Nanobody mutations at the interface with an Actinoalloteichus iron-sulfur cluster biosynthesis protein

The target is an iron-sulfur cluster biosynthesis protein from Actinoalloteichus, or possibly one domain of it.

Target sequence: MLAVTDAAAEAINDLRNAEGQPDTSGLRFDVDSENEEGAALAVSLCSEPDQEDQVVGSGPGARVFLSPGAVDYLRDKVLDVQPDEDGEMAFALLDQQT

Starting nanobody (VHH, 121 residues): QVQLQESGGGLEQPGGSLRLSCATSGVLDNIKSLGWYRQAPGKQRELVATFIERRYKLYADFVEGRFTISRDNAKNTVYLQMNGLRPEDTAVYYCHAFVYDPDEGADFPYWGQGTQVTVSS

Predicted structure:
Amino acid sequence: MLAVTDAAAEAINDLRNAEGQPDTSGLRFDVDSENEEGAALAVSLCSEPDQEDQVVGSGPGARVFLSPGAVDYLRDKVLDVQPDEDGEMAFALLDQQT
Amino acid sequence: QVQLQESGGGLEQPGGSLRLSCATSGVLDNIKSLGWYRQAPGKQRELVATFIERRYKLYADFVEGRFTISRDNAKNTVYLQMNGLRPEDTAVYYCHAFVYDPDEGADFPYWGQGTQVTVSS
Repeated sequence: MLAVTDAAAEAINDLRNAEGQPDTSGLRFDVDSENEEGAALAVSLCSEPDQEDQVVGSGPGARVFLSPGAVDYLRDKVLDVQPDEDGEMAFALLDQQT
Repeated sequence: QVQLQESGGGLEQPGGSLRLSCATSGVLDNIKSLGWYRQAPGKQRELVATFIERRYKLYADFVEGRFTISRDNAKNTVYLQMNGLRPEDTAVYYCHAFVYDPDEGADFPYWGQGTQVTVSS
């Protein structure tokens, strides 16, 4: 299952607030299985999860929504936050050490 | 309704740098994400880096701080600065947008044609 660090949860809250989205909003990951060249991970800010989504995260303001395909695609990953070369905080998907 | 055109690919040496550009045109009002994916021969297409909404960024694990996504809103262009290139970065790089269509009430993906990046071994 995707792990979400406290820093990433805080950044999702900041994203939601900056975009003026309701407290139910979360970062949604979806796998686009319609792509004949393989799975493509899609990401967007959504106001609520889809019916079959799994919800990951702590509390009402720090939620990640995973489509069934995204659950499998991200099972060995961690969602974290790191500064990029521009000095801006960015989300990063990292491998879980197994 | 959205057109994406990649450029900037080419051949580089390990440790080298390339800057990819994705020019966007068409109806750009409702872009929910805009960024880069890649597909190496025999592999599935995978996320490299993308903007979420207009300014929040997400990087894949293999980027390891080597790539930086940026944008120039005046030119409607998104860039991928690729430093520290490795042979395993060899792939076709695609620009991708996920766009909300209010008439359909749904999000739709748009892809560019791709630009080849080759890093010699």

The site on the target spans a helix carrying Leu15 and Glu19, strands that include Val43, Leu45 and Phe91, and loops around Gly38 and Asp86. Both chains are numbered sequentially, so nanobody positions do not follow an antibody numbering scheme. All structures here are predicted, and every binding outcome is computed from their interfaces rather than measured. Each mutant is made from, and compared with, the best design so far, called the parent.

V99I changes a CDR3 valine that has no steady contact with the target. Predicted binding is about the same, and the starting design remains the parent. Ile99 also stays clear of the target, which probably explains why the extra carbon matters little. Elsewhere, nanobody Ser33 gains a hydrogen bond to the backbone of target Val43.

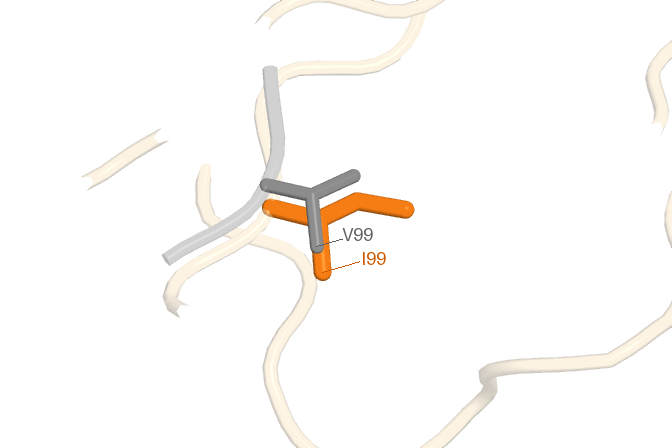
V99I, with no target residue near enough to draw, in the close-up colours of gray for the old side chain, orange for the new and blue for the target. Here and below, any dashes link polar atoms that lie close in one sampled model; the description keeps to bonds found in a majority of the models.

T50A shortens CDR2 Thr50, which only grazes target Val43. The calculation disfavors the mutant. Ala50 has no steady target contact, so even the light touch of threonine may be useful, or its branched side chain may support the neighbouring part of CDR2.

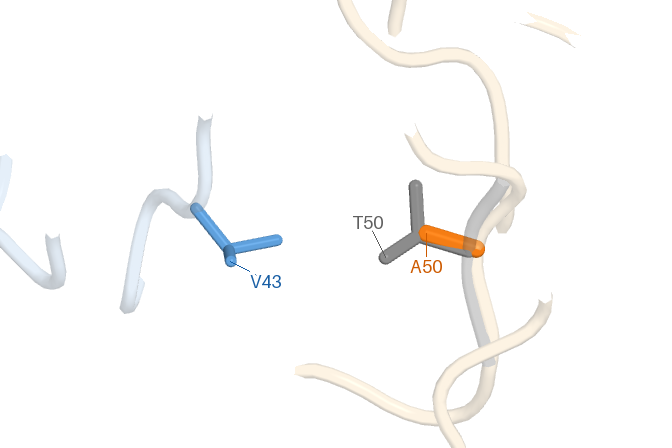
T50A beside target Val43.

T50S and E53S come together. Thr50 brushes target Val43, while Glu53 lies against target Glu19 and Leu45, close to the like charge of Glu19. Predicted binding is weaker. Ser50 loses the Val43 contact, Ser53 reaches only Glu19, and nanobody Gln44 parts from target Gly38. Lost packing plausibly outweighs any relief from charge repulsion, though the cost cannot be divided between the mutations.

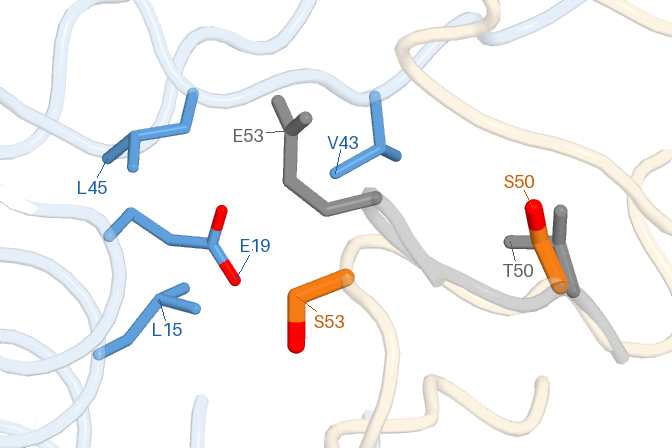
E53S and T50S with target Leu15, Glu19, Val43 and Leu45.

T50L puts a larger, nonpolar side chain in place of the threonine at the edge of target Val43. The predicted effect is neutral, and the parent stays. Leu50 does pack against Val43, but nanobody Lys57 loses its salt bridge to target Glu88, and nanobody Tyr59 loses its hydrogen bond and packing with target Asp84. The gain and the losses may cancel.

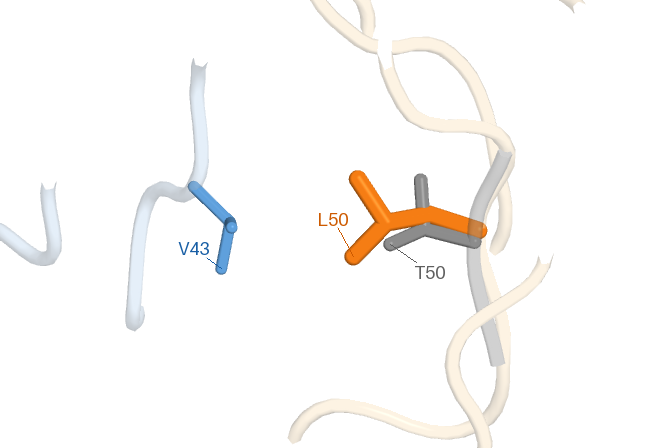
T50L next to target Val43.

I52V and K57R both alter CDR2. Ile52 rests on target Leu27, Val43 and Ser44. Lys57 forms salt bridges with target Asp84, Asp86 and Glu88, and its backbone pairs with that of target Phe91. The predicted effect is negative. Val52 keeps only Val43, Arg57 drops Glu88, and the hydrogen bond from nanobody Tyr59 to Asp84 disappears. New CDR3 contacts with target Ala42 and Asp32 evidently do not compensate. Either the shorter hydrophobic side chain or the bulkier cation could be responsible.

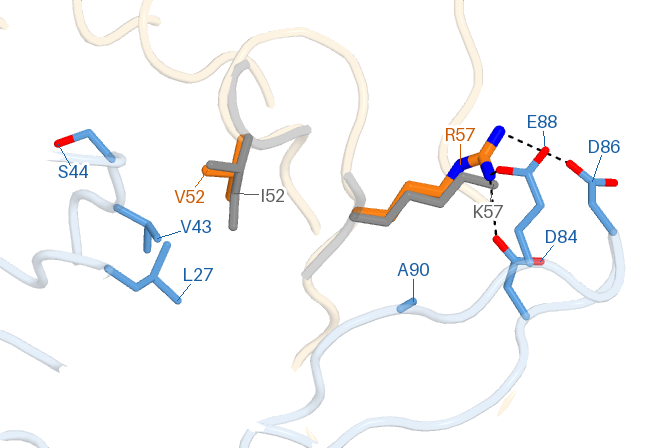
K57R and I52V among target Leu27, Val43, Ser44, Asp84, Asp86, Glu88 and Ala90.

K32R is combined with K57R. CDR1 Lys32 skims target Ser44 and Leu45, and Lys57 faces the target's acidic loop. This mutant is disfavored by the calculation. Arg32 packs against Ser44, but Arg57 again misses target Glu88, nanobody Tyr59 again loses its hydrogen bond, and nanobody Leu58 leaves target Val43. The shared pattern suggests that lysine fits this loop better than arginine. However, K57R is never tested alone, and T50L loses the same salt bridge and hydrogen bond at no net cost.

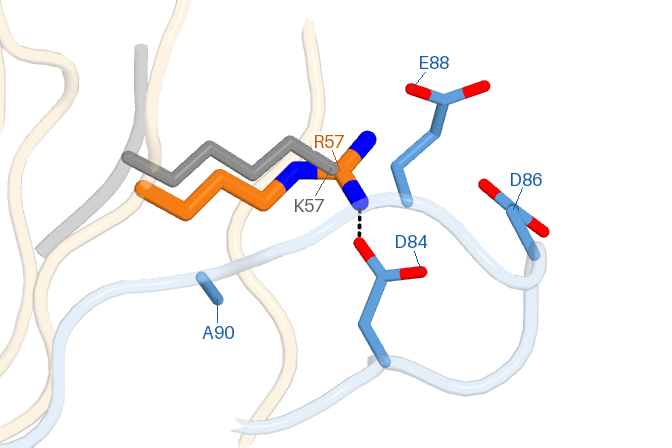
K57R with target Asp84, Asp86, Glu88 and Ala90.

S33T and Y56M replace CDR1 Ser33, in faint contact with target Val43, and CDR2 Tyr56, which leans on target Leu15. Predicted binding is stronger, and this mutant becomes the parent. Thr33 only brushes Val43 and Ser44, whereas Met56 keeps Leu15 and adds target Met89, Ala90 and Phe91. Nanobody Arg55 now packs against target Leu15 and Ala18, and Phe98 against target Ala42, while Leu58 gives up target Ala92. Flexible, nonpolar methionine probably fits between helix and strand better than a rigid phenol ring, although Thr33 may share the credit.

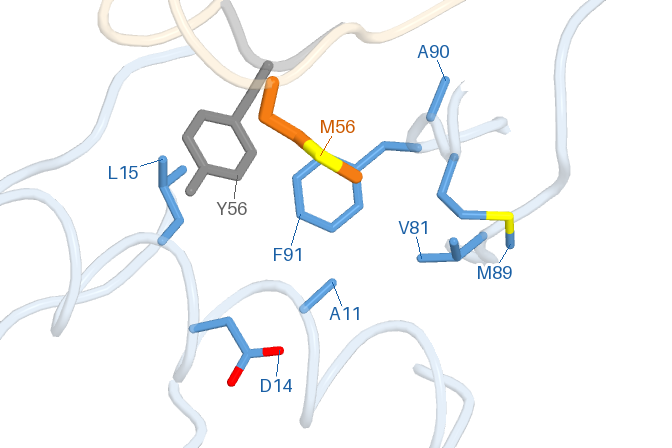
Y56M amid target Ala11, Asp14, Leu15, Val81, Met89, Ala90 and Phe91.

E53D and R55N change the part of CDR2 facing the target helix. Glu53 touches target Glu19 and Leu45, while Arg55 lies on target Leu15 and Ala18 and forms a salt bridge with Glu19. The calculation strongly disfavors the mutant. Asp53 loses its packing yet stays near the negative charge of Glu19, and Asn55 makes no steady contact. The likely problem is that the repulsion persists while the attraction and packing are gone.

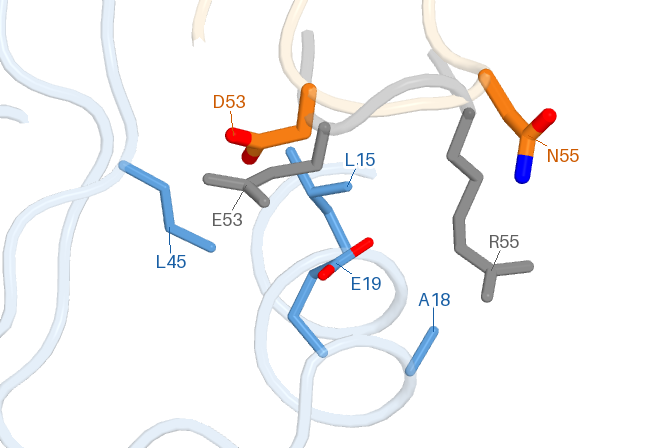
E53D and R55N with target Leu15, Ala18, Glu19 and Leu45.

E53D alone shortens the glutamate that lies against target Glu19 and Leu45. Predicted binding is weaker. Asp53 hardly reaches Leu45, and its nanobody neighbours loosen: Arg55 leaves target Ala18, Met56 leaves target Met89, and Leu58 trades target Phe29 for Ala92. The length of glutamate seems to matter despite its awkward charge. Since the drop is smaller than with R55N included, Arg55 appears to make its own contribution.

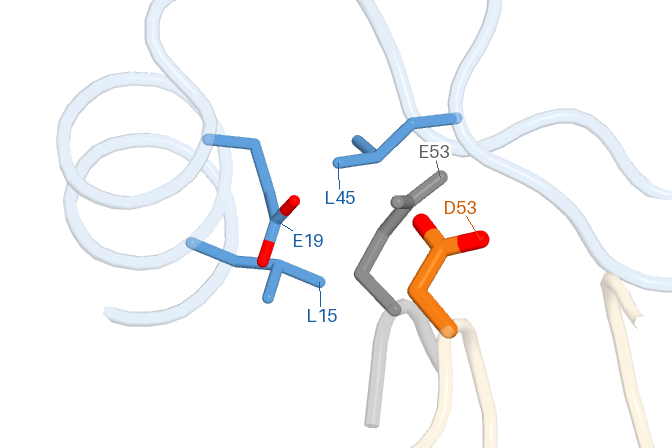
E53D near target Leu15, Glu19 and Leu45.

E53K reverses the charge beside target Glu19 and is paired with Y59L. Tyr59 hydrogen bonds to target Asp84, packs against Asp84 and Ala90, and makes backbone hydrogen bonds with target Phe91 and Leu93. The predicted effect is negative. Lys53 keeps the packing on Glu19 and Leu45 but forms no salt bridge. Leu59 retains only Ala90 and the backbone bond to Phe91, and nanobody Lys57 loses its bridge to target Asp86. Weaker anchoring along the strand is a plausible cause, but the lysine could also contribute.

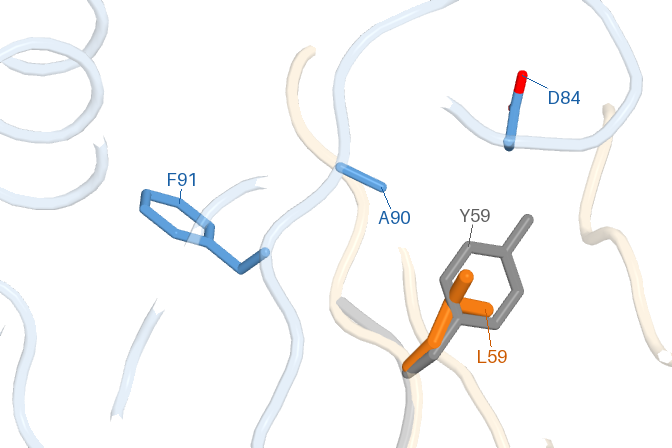
Y59L with target Asp84, Ala90 and Phe91.

F98L replaces the CDR3 phenylalanine resting on target Ala42. The mutant is favored by the calculation and becomes the parent, keeping S33T and Y56M. Leu98 itself makes only a glancing contact with target Ser44, but nanobody Thr33 now packs against that serine. Removing the ring may let CDR1 settle closer to the strand, though the contacts explain the gain only in part.

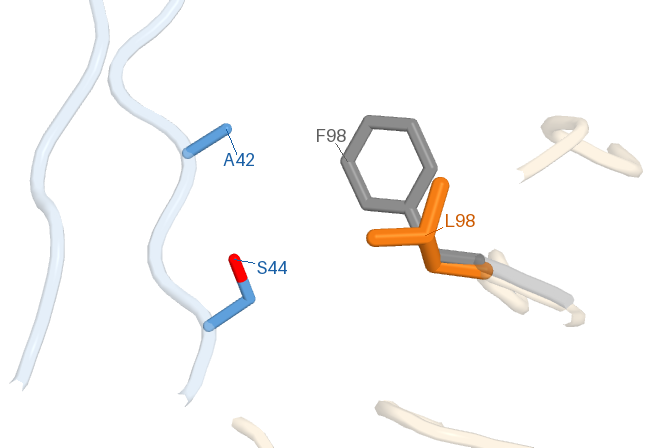
F98L beside target Ala42 and Ser44.

D103P places proline in CDR3, where Asp103 has no steady target contact. Predicted binding is essentially unchanged, and the mutation is not kept. Pro103 is also off the interface, so the loop seems to tolerate the stiffer backbone. Nanobody Lys32 gains a hydrogen bond to the backbone of target Leu45, without evident benefit.

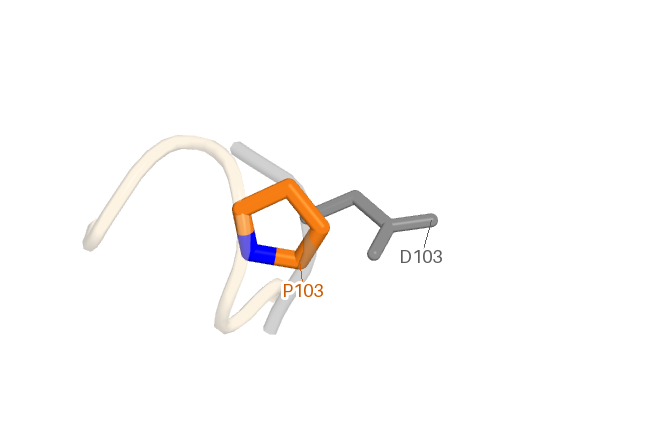
D103P, with no target residue close enough to draw.

N30R adds a positive charge in CDR1 at an asparagine that makes no lasting contact with the target. The calculation treats mutant and parent about equally. Arg30 finds no partner, suggesting that a cation helps little on this acidic target unless it reaches a carboxylate. The bond from nanobody Lys32 to target Leu45 appears again.

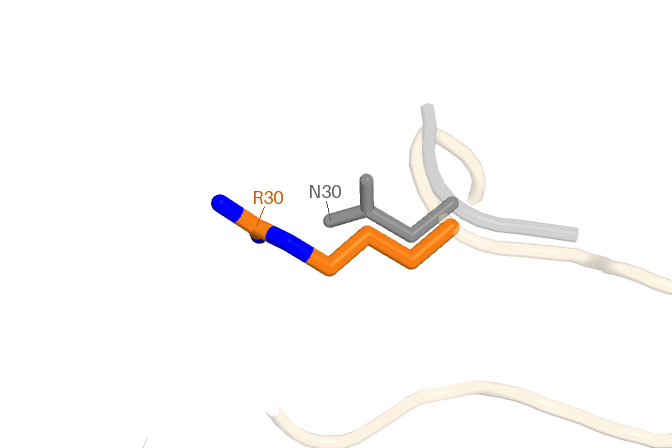
N30R, with no target residue in drawing range.

R54L and D107S remove charges from CDR2 and CDR3 at positions with no steady target contact. The predicted effect is neutral. Neither Leu54 nor Ser107 engages the target, and the Lys32 hydrogen bond recurs. Although position 54 sits between interface residues, its side chain probably points away from the site.

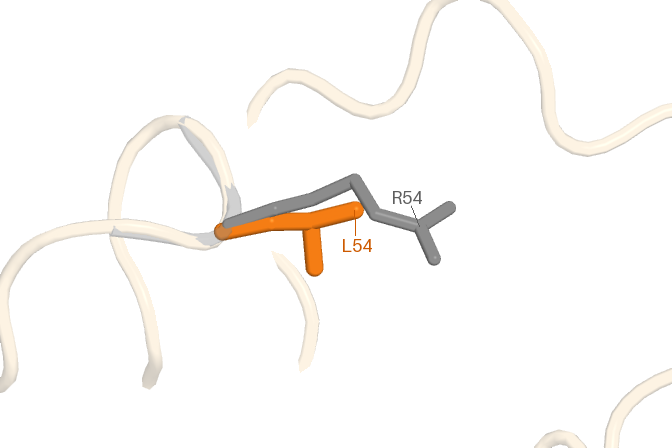
R54L, with no target residue near enough to show.

L58D and Y59F alter the CDR2 segment that runs along the target's strand. Leu58 sits against target Phe29, Val43 and Phe91, and Tyr59 bonds to target Asp84 as well as the strand backbone. Predicted binding is much weaker. The mutant has no reliably predicted pose, so its contacts cannot be read. Burying a carboxylate among hydrophobic side chains would be costly, and phenylalanine lacks the hydroxyl to bond with Asp84. The first seems the larger disturbance, but the two are not separated.

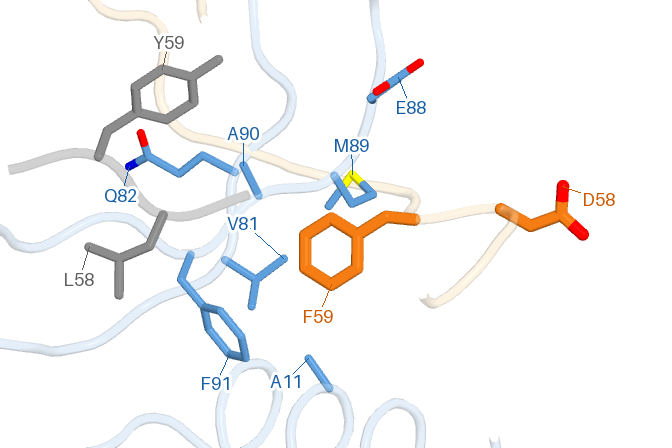
Y59F and L58D laid onto the parent's pose, with target Ala11, Val81, Gln82, Glu88, Met89, Ala90 and Phe91.

D107S and P109D move a negative charge along CDR3, between positions that do not steadily touch the target in the parent. Predicted binding stays level. Ser107 and Asp109 likewise make no steady contact, probably leaving the charge in solvent. Nanobody Lys32 once more bonds to the backbone of target Leu45.

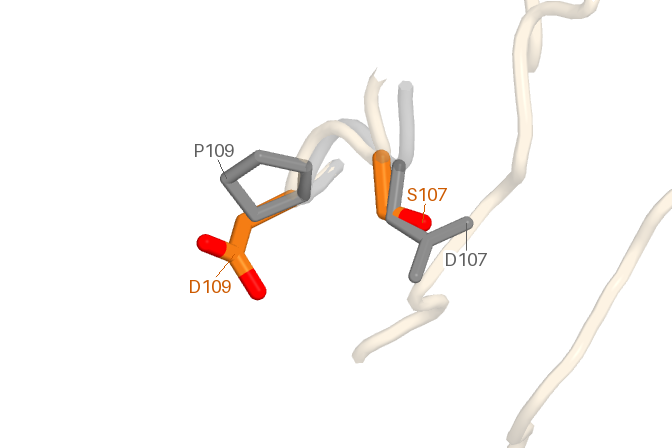
D107S and P109D, with no target residue close enough to draw.

L28T in CDR1 is combined with D107S, and neither original residue holds a contact with the target. The calculation shows no clear preference, so the parent is retained. Thr28 and Ser107 remain outside the interface, which likely accounts for the tolerance.

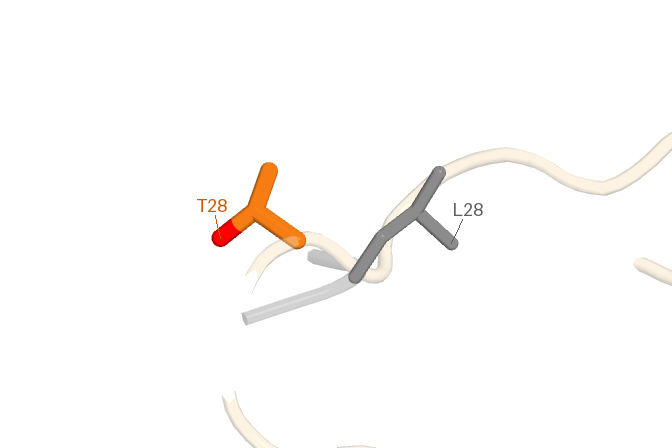
L28T, with no target residue within drawing distance.

D29G and M56Y change CDR1 Asp29, which has no steady target contact, and Met56, which nestles against target Leu15, Met89, Ala90 and Phe91. The mutant is disfavored by the calculation. Gly29 stays off the target, and Tyr56 keeps only Phe91. Nanobody Ile52 loses Phe91 and Leu58 loses target Val43, although Glu53 gains Leu15. This supports methionine as the source of the earlier gain, with the caveat that glycine could also loosen CDR1.

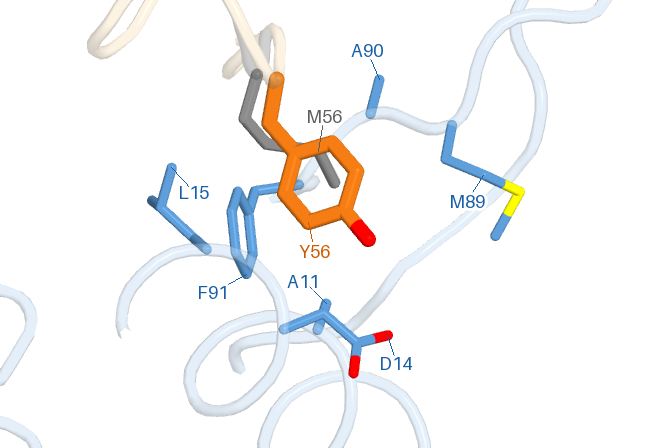
M56Y with target Ala11, Asp14, Leu15, Met89, Ala90 and Phe91.

E53K and M56L replace the glutamate lying on target Glu19 and Leu45 and the methionine between the target's helix and strand. The predicted effect is strongly negative. Lys53 again preserves the packing without forming a salt bridge, while Leu56 holds target Leu15 and Phe91 but misses Met89 and Ala90. Branched leucine may lack the reach of methionine. Lys53 may also be unwelcome near nanobody Arg55, and these contacts do not fully explain so large a drop.

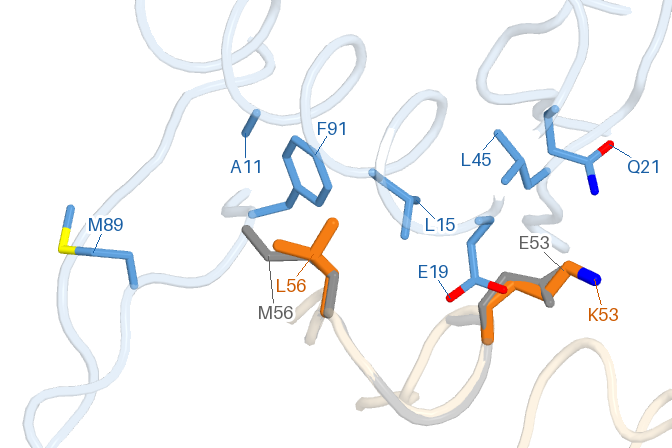
M56L and E53K with target Ala11, Leu15, Glu19, Gln21, Leu45, Met89 and Phe91.

The best design overall carries S33T, Y56M and F98L. Its predicted binding is much stronger than that of the starting nanobody, and its interface is modelled with confidence.

Final sequence: QVQLQESGGGLEQPGGSLRLSCATSGVLDNIKTLGWYRQAPGKQRELVATFIERRMKLYADFVEGRFTISRDNAKNTVYLQMNGLRPEDTAVYYCHALVYDPDEGADFPYWGQGTQVTVSS

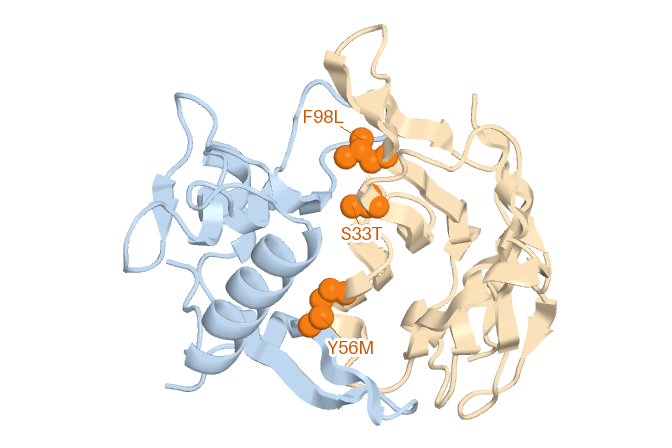
The whole final complex, with the target in pale blue, the nanobody in pale orange and side chains that differ from the start as orange spheres.

The predictions favor a binder that meets this target mainly through CDR2, pairing its backbone with target Phe91 and Leu93 through positions 57 and 59. Hydrophobic side chains fill the neighbouring surface: Ile52 and Leu58 cover target Leu27, Phe29, Val43 and Phe91, and a long, flexible Met56 reaches from target Leu15 to Met89 and Ala90. Around them, the target's acids are met by Arg55 at Glu19, Lys57 at Asp84, Asp86 and Glu88, and the Tyr59 hydroxyl at Asp84. Glutamate is the preferred residue tried at 53, apparently in part for its reach to target Leu45. Position 50 does best with threonine or leucine, and position 98 with leucine rather than phenylalanine, alongside Thr33 on target Ser44. Framework contacts, never mutated here, include Tyr37 with target Ala40 and Leu41, and Asp61 with target Lys77.

The predictions argue against shortening the side chains at 50, 53 or 55. With less certainty, because these mutations come in pairs, they also disfavor valine at 52, lysine at 53, tyrosine or leucine at 56, arginine at 57, a charge at 58 and loss of the tyrosine at 59. The mutations tried at 28, 30, 54, 99, 103, 107 and 109 stay off the target and leave predicted binding about where it is.